Mutating a nanobody against 3-oxoadipate enol-lactonase 2

Target, from Desulfosporosinus acididurans (possibly one domain of the enzyme): MPTVKVEDITMYYEFHGEKNANSLVIIPGLGTDLTVYKEIINQLSEEFKVLAFDNRGSGRTDKPDIIYTIEMMANDTAKLIRAVGVNRGNILGISLGGRIALGSLL

Starting nanobody: QVQLQESGGGLVQAGGSLRLSCAASAALSDLNYVGWYRQAPGKERAAAAAAYGNGITRAADSVKGRFTISRDNAKNTVYLQMNSLKPEDTAVYYCAAERILEAGPLYWGQGTQVTVSS

Predicted starting complex, target first:
């Protein structure tokens, strides 16, 4: 299973549409995992190399016994993106993931 | 839009218990996050407990073991059971929620006062 250690957690991620040149990072909302976004991922992967992942506390990513904050998840996301080699790309936040995306840009 | 209405606050003696309620105008299945936040006098608002769409719940270290968040989907209501209350738990308690498949700020209730006397 594709995983990478990011600070205190091991994060689960997937790439879809790996033939495409332009990357797109989908940031899920809290309490969901990437399986909830399967149809959106499939559609976008026709045009983008899509990085999808599970936030801390969700799916196949670690679930430490602490409150998960936007700042934590923005940091997780930024480190995941670097660790898996996405240097340039578009970011799409879904639900709370939009707030995580905004926090990652700051 | 999701409207959230807190109730159940009040004055309680140290060591006592209180249960807060947060009635939501949307089905709880439409919310991927519901949390209780509190703001003590002169402090920033901070998360006390949270319930996530996957059924995981979490609590801040300061209330762990004393506060329990739960949900009643039939009543579209989220509860915060607060046990072994301390004067430092005195705060305005806010319910907050995120709607699934929306990018945007959290929805907030208006708050309910909890006062714990020594």
């Amino acid at each position: 299973m594709p995983t990478v250690k990011v600070e205190d957690i091991t994060m689960y991620y997937e790439f879809h549409g790996e033939k495409n040149a332009n990357s797109l990072v989908i940031i899920p909302g809290l309490g969901t995992d990437l399986t909830v976004y399967k149809e959106i991922i499939n559609q976008l992967s026709e045009e983008f190399k899509v990085l999808a992942f599970d936030n801390r506390g969700s799916g196949r990513t670690d679930k430490p016994d602490i409150i998960y904050t936007i700042e934590m998840m923005a940091n997780d996301t930024a480190k995941l993106i670097r660790a898996v080699g996405v240097n340039r790309g578009n970011i799409l936040g879904i639900s709370l993931g939009g707030r995580i995306a905004l926090g990652s840009l700051l | 839009q999701v409207q959230l209405q807190e109730s159940g606050g009040g004055l309680v003696q140290a060591g006592g218990s209180l249960r807060l309620s947060c009635a939501a105008s949307a089905a709880l299945s439409d919310l991927n996050y519901v949390g209780w936040y509190r703001q003590a006098p002169g402090k920033e608002r901070a998360a006390a407990a949270a319930a996530y769409g996957n059924g995981i719940t979490r609590a801040a270290d300061s209330v762990k073991g004393r506060f329990t968040i739960s949900r009643d989907n039939a009543k579209n209501t989220v509860y915060l059971q607060m046990n072994s209350l301390k004067p430092e738990d005195t705060a305005v308690y806010y319910c907050a929620a995120e709607r699934i498949l929306e990018a945007g700020p959290l929805y907030w209730g208006q708050g309910t006062q909890v006062t714990v006397s020594s």

The target site consisted mostly of loops: Ile27 to Thr32, Gly57 and Ser58, Lys63 to Thr69, and Ser95 to Gly97. Helices contributed Val36, Tyr37, Ile70 and Met73. All structures and binding effects described here were computed, not measured.

Each round mutated the baseline, the best design up to that point, beginning with a nanobody that had no reliably predicted pose. Mutations always refer to the nanobody, which is numbered sequentially rather than by an antibody scheme.

Round 1. R58I, in CDR2, scored below the baseline. A long, positively charged side chain became a branched hydrocarbon. Neither design had a dependable pose, so contacts could not explain the drop.

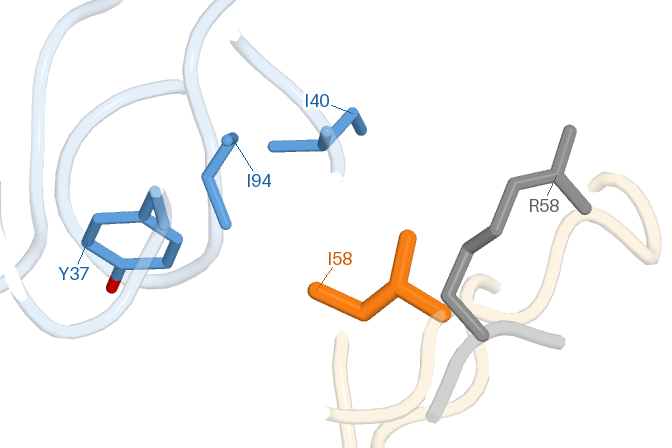
R58I in overlaid models near target Tyr37, Ile40 and Ile94, with the old side chain gray, the new one orange and target residues blue. Each close-up shows one of several predicted models, with close polar atoms joined by dashes; the text counts only contacts that most of the models share.

Round 2. R58S also scored below the baseline. Serine kept some polarity but gave up arginine's reach and charge, and the pose stayed uncertain.

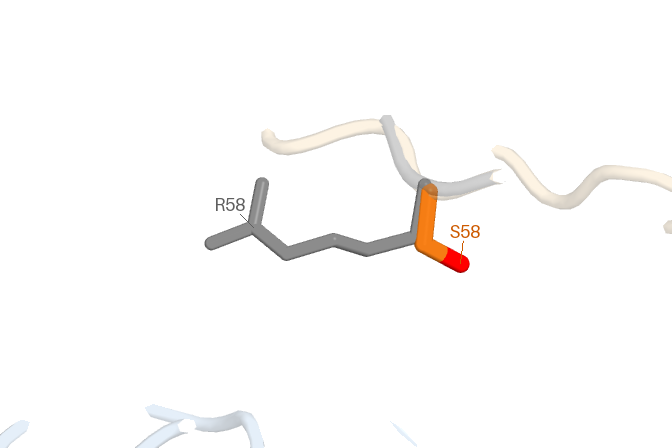
R58S in overlaid models, with no target residue close enough to draw.

Round 3. With R58K, the design again scored lower and had no trustworthy pose. Lysine preserved the charge, which suggested that arginine's flat guanidinium group, with its several hydrogen-bond donors, offered something more.

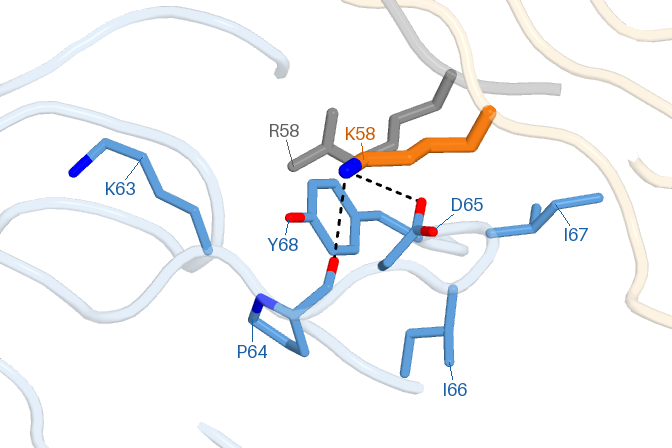
R58K beside target residues Lys63 to Tyr68.

Round 4. N32L/I56A scored below the baseline. CDR1 gained a hydrophobic side chain while CDR2 lost most of one. The pose was unresolved, and neither mutation could be singled out.

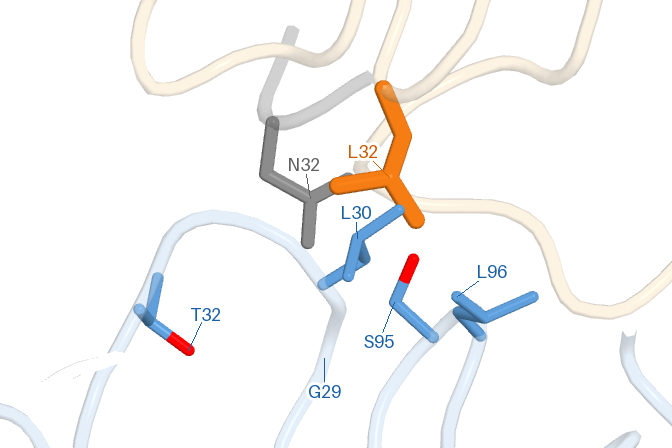
N32L near target Gly29, Leu30, Thr32, Ser95 and Leu96.

Round 5. R58F came in below the baseline, still without a credible pose. Aromatic bulk thus joined branched, small polar and charged side chains as a poorer substitute for the nanobody's Arg58.

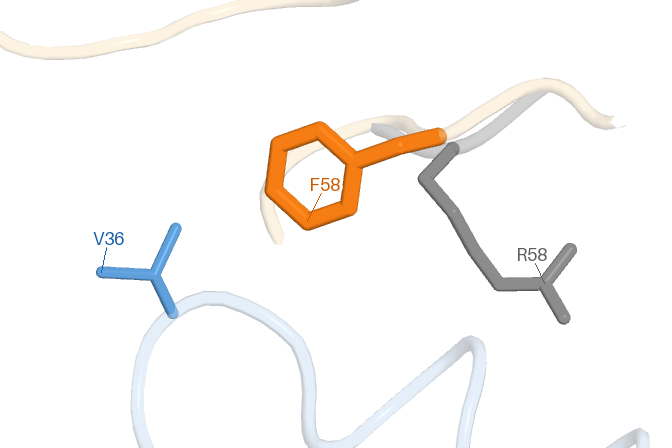
R58F in overlaid models near target Val36.

Round 6. Y52A, in CDR2, scored below the baseline. The lost ring and hydroxyl may have been useful, but the models were too uncertain to show how.

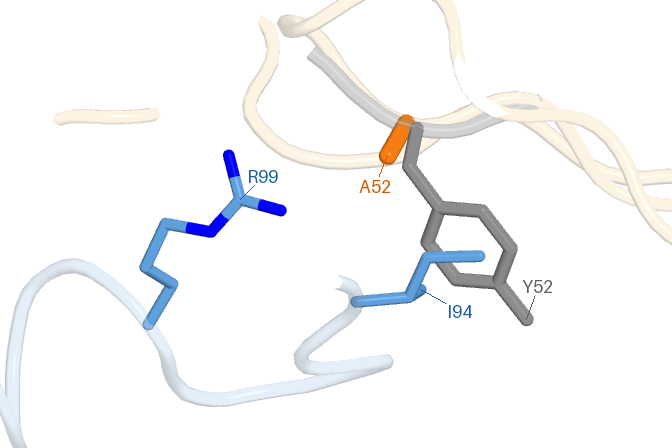
Y52A in overlaid models near target Ile94 and Arg99.

Round 7. N32A/T57L/E102D scored about level with the baseline and was not kept. One change in each CDR left the pose unsettled, and opposing effects could have cancelled.

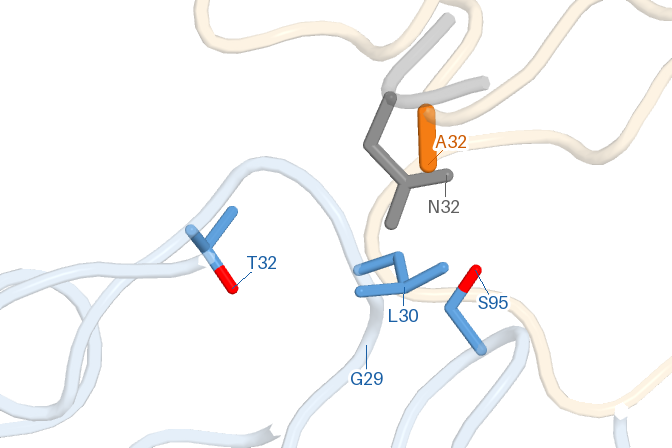
N32A near target Gly29, Leu30, Thr32 and Ser95.

Round 8. N32G/G53R/I100N scored above the baseline and replaced it. A credible pose appeared, with the nanobody's Gly32 grazing target Leu30 and Gly31, its Arg53 resting against Gly31, and its Asn100 in CDR3 brushing Ser95. Removing the side chain at position 32 may have let the target loop approach, although the gain belonged to the three mutations together.

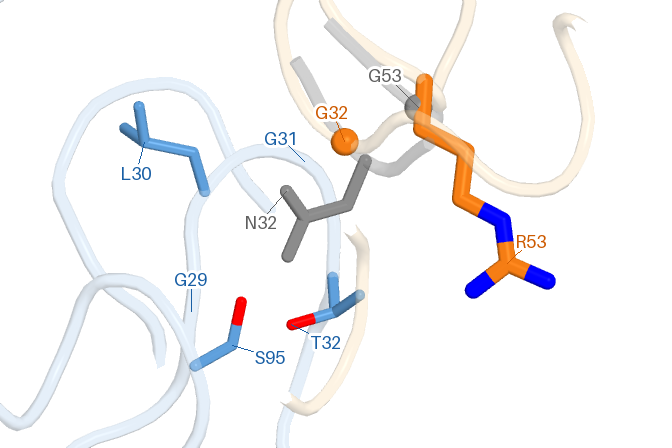
N32G/G53R beside target Gly29 to Thr32 and Ser95.

Round 9. P105F, in CDR3, scored above the baseline and was carried forward. The proline had lightly touched target Arg99, whereas the phenylalanine made no lasting contact, and the pose shifted. The nanobody's Arg53 moved from target Gly31 to Val36, and its Tyr52 settled against Gly31. Its Glu98 gained packing on target Gly29 but lost a hydrogen bond to the Leu96 backbone, while its Arg58 left target Tyr68. The benefit was probably indirect, perhaps from freeing the CDR3 backbone of proline's constraint.

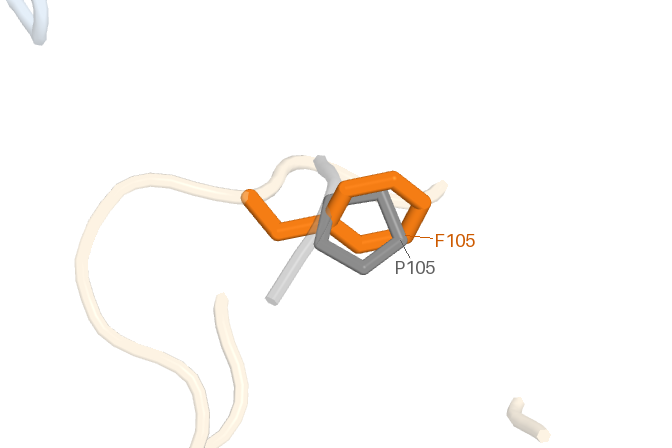
P105F in overlaid models, with no target residue within drawing range.

Round 10. L101F/G104F scored below the baseline. The nanobody's Phe101 lay against target Tyr37 and Leu96, and its backbone hydrogen bond moved from Gly97 to Leu96. Where the nanobody's Gly104 had skimmed target Ile70 and Met73, phenylalanine packed against both, plus Ile27, Ala74 and Ala101. Nanobody Arg58 and Phe105 gained contacts too, though Arg53 left target Val36. The added packing did not explain the decline; two large rings may have strained CDR3.

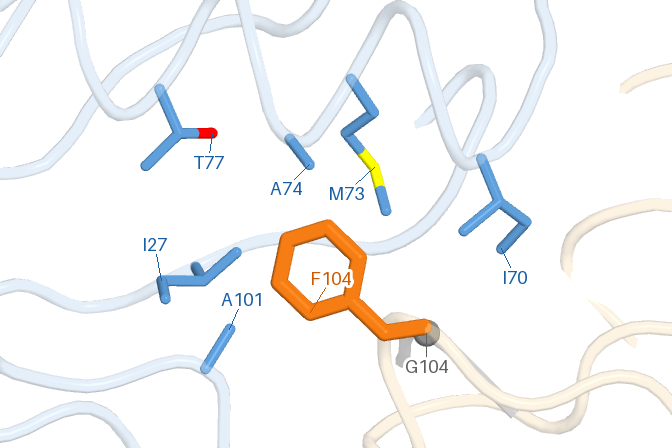
G104F among target Ile27, Ile70, Met73, Ala74, Thr77 and Ala101.

Round 11. E98I, in CDR3, scored far below the baseline, and the pose became unreliable. The glutamate had packed against target Gly29 and Leu30 and hydrogen-bonded to the Leu30 backbone. An isoleucine side chain cannot make that bond, so this isolated mutation pointed to a polar anchor at position 98.

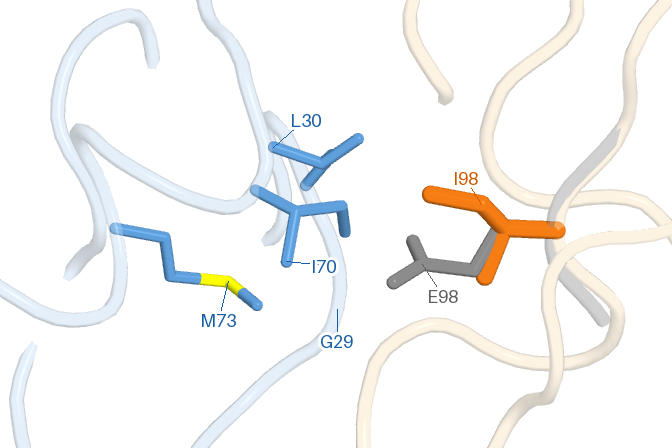
E98I in overlaid models near target Gly29, Leu30, Ile70 and Met73.

Round 12. Y52W/R53Y/I56P fell far below the baseline, leaving no dependable pose. The nanobody's Tyr52 had lain against target Leu30, Gly31 and Tyr68, with a hydrogen bond to the Tyr68 backbone. Its Arg53 had contacted target Val36, and its Ile56 target Lys63. Tryptophan lacks tyrosine's hydroxyl and proline restricts the backbone, but any of the three changes could have disrupted CDR2.

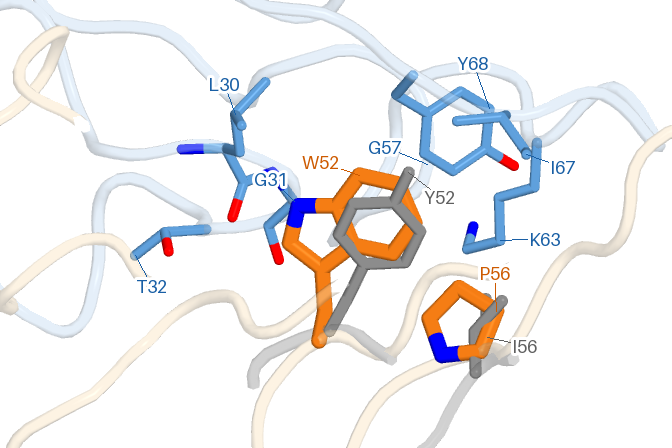
Y52W/I56P in overlaid models near target Leu30, Gly31, Lys63, Ile67 and Tyr68.

Round 13. N100I/L101D, which restored the original residue at position 100, scored above the baseline and took its place. Asn100 had only brushed target Tyr37; isoleucine packed against Thr32 and hydrogen-bonded to Tyr37 through its own backbone. Position 101 traded its backbone bond with target Gly97 for one with Ser95, and packed against Leu96. The nanobody's Glu98, Glu102 and Ala103 reached target Ile70, Arg99 and Ile27, respectively, while Arg53 left Val36. CDR3 seemed better seated, though neither mutation was tested alone.

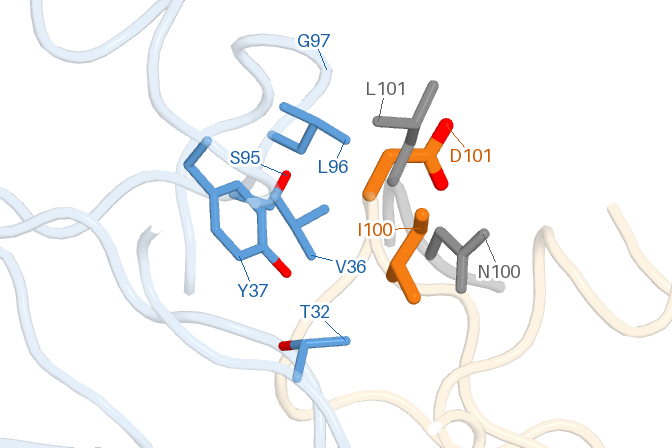
N100I/L101D near target Thr32, Val36, Tyr37 and Ser95 to Gly97.

Round 14. N54Q, in CDR2, scored below the baseline. The asparagine had hydrogen-bonded to the backbone of target Gly57, whereas glutamine only grazed Asp33. One extra methylene apparently put the amide out of register. Nanobody Arg53 and Lys64 gained contacts, but Arg58 lost its bond to the target Ile66 backbone, and Glu98 and Ile100 came away from target Ile70 and Thr32.

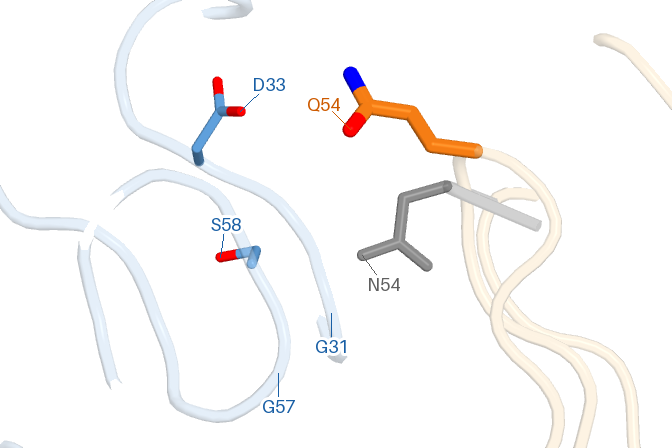
N54Q near target Gly31, Asp33, Gly57 and Ser58.

Round 15. Y52V/E102Y/G104Y scored far below the baseline, and no reliable pose remained. Before the change, the nanobody's Tyr52 had held its packing and its bond to target Tyr68, Glu102 had rested on target Arg99, and Gly104 had skimmed Ile70 and Met73. Losing Tyr52 and enlarging position 104 both echoed earlier declines, but their shares could not be separated.

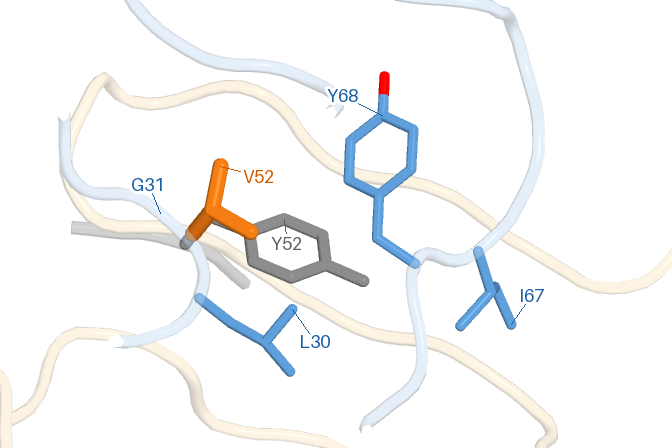
Y52V in overlaid models near target Leu30, Gly31, Ile67 and Tyr68.

Round 16. Y33M, in CDR1, scored above the baseline and was kept. Both side chains packed against target Leu30, so flexible methionine may simply have fitted it better. The nanobody's Arg58 exchanged its bond to the target Ile66 backbone for packing on Tyr68, its Lys64 bonded to the Asp65 backbone, and its Ala103 left target Ile27.

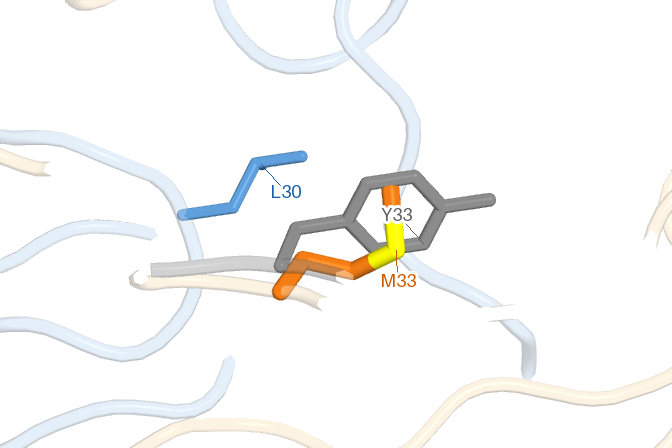
Y33M beside target Leu30.

The best design came from round 16 and differed from the start by N32G/Y33M/G53R/L101D/P105F. It scored far above the starting nanobody and had a confidently predicted interface.

Final nanobody: QVQLQESGGGLVQAGGSLRLSCAASAALSDLGMVGWYRQAPGKERAAAAAAYRNGITRAADSVKGRFTISRDNAKNTVYLQMNSLKPEDTAVYYCAAERIDEAGFLYWGQGTQVTVSS

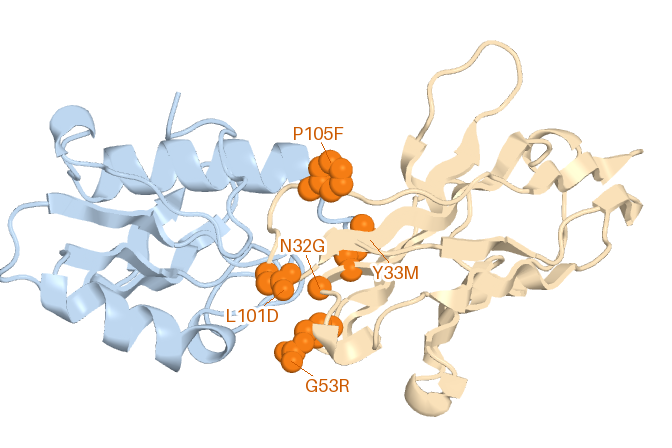
The final complex, with the target pale blue, the nanobody pale orange and side chains that differ from the start as orange spheres.

The predictions favored a binder that covered target Leu30 and hydrogen-bonded to exposed loop backbone. Around Leu30, that meant a flexible hydrophobic residue at nanobody position 33, glutamate at 98 to bond to the Leu30 backbone, and tyrosine at 52 to pack there while bonding to the Tyr68 backbone. The short amide of nanobody Asn54 suited target Gly57.

Along the target's Lys63 to Tyr68 loop, the models favored arginine at nanobody position 58. It packed from Asp65 to Tyr68, formed a salt bridge with Asp65, and hydrogen-bonded to Tyr68 and the backbones of Lys63 and Pro64. Framework Lys64 of the nanobody added a second salt bridge to Asp65. Aliphatic nanobody residues completed the interface: Ala47 on target Ile67, Ile56 on Lys63, Ile100 on Thr32 and Leu106 on Ile70.

The predictions argued against replacing the nanobody's Tyr52, Arg58 or Glu98, lengthening Asn54, or restoring proline at 105. Aromatic bulk at 104 also appeared unfavorable, though it was only tried alongside other mutations.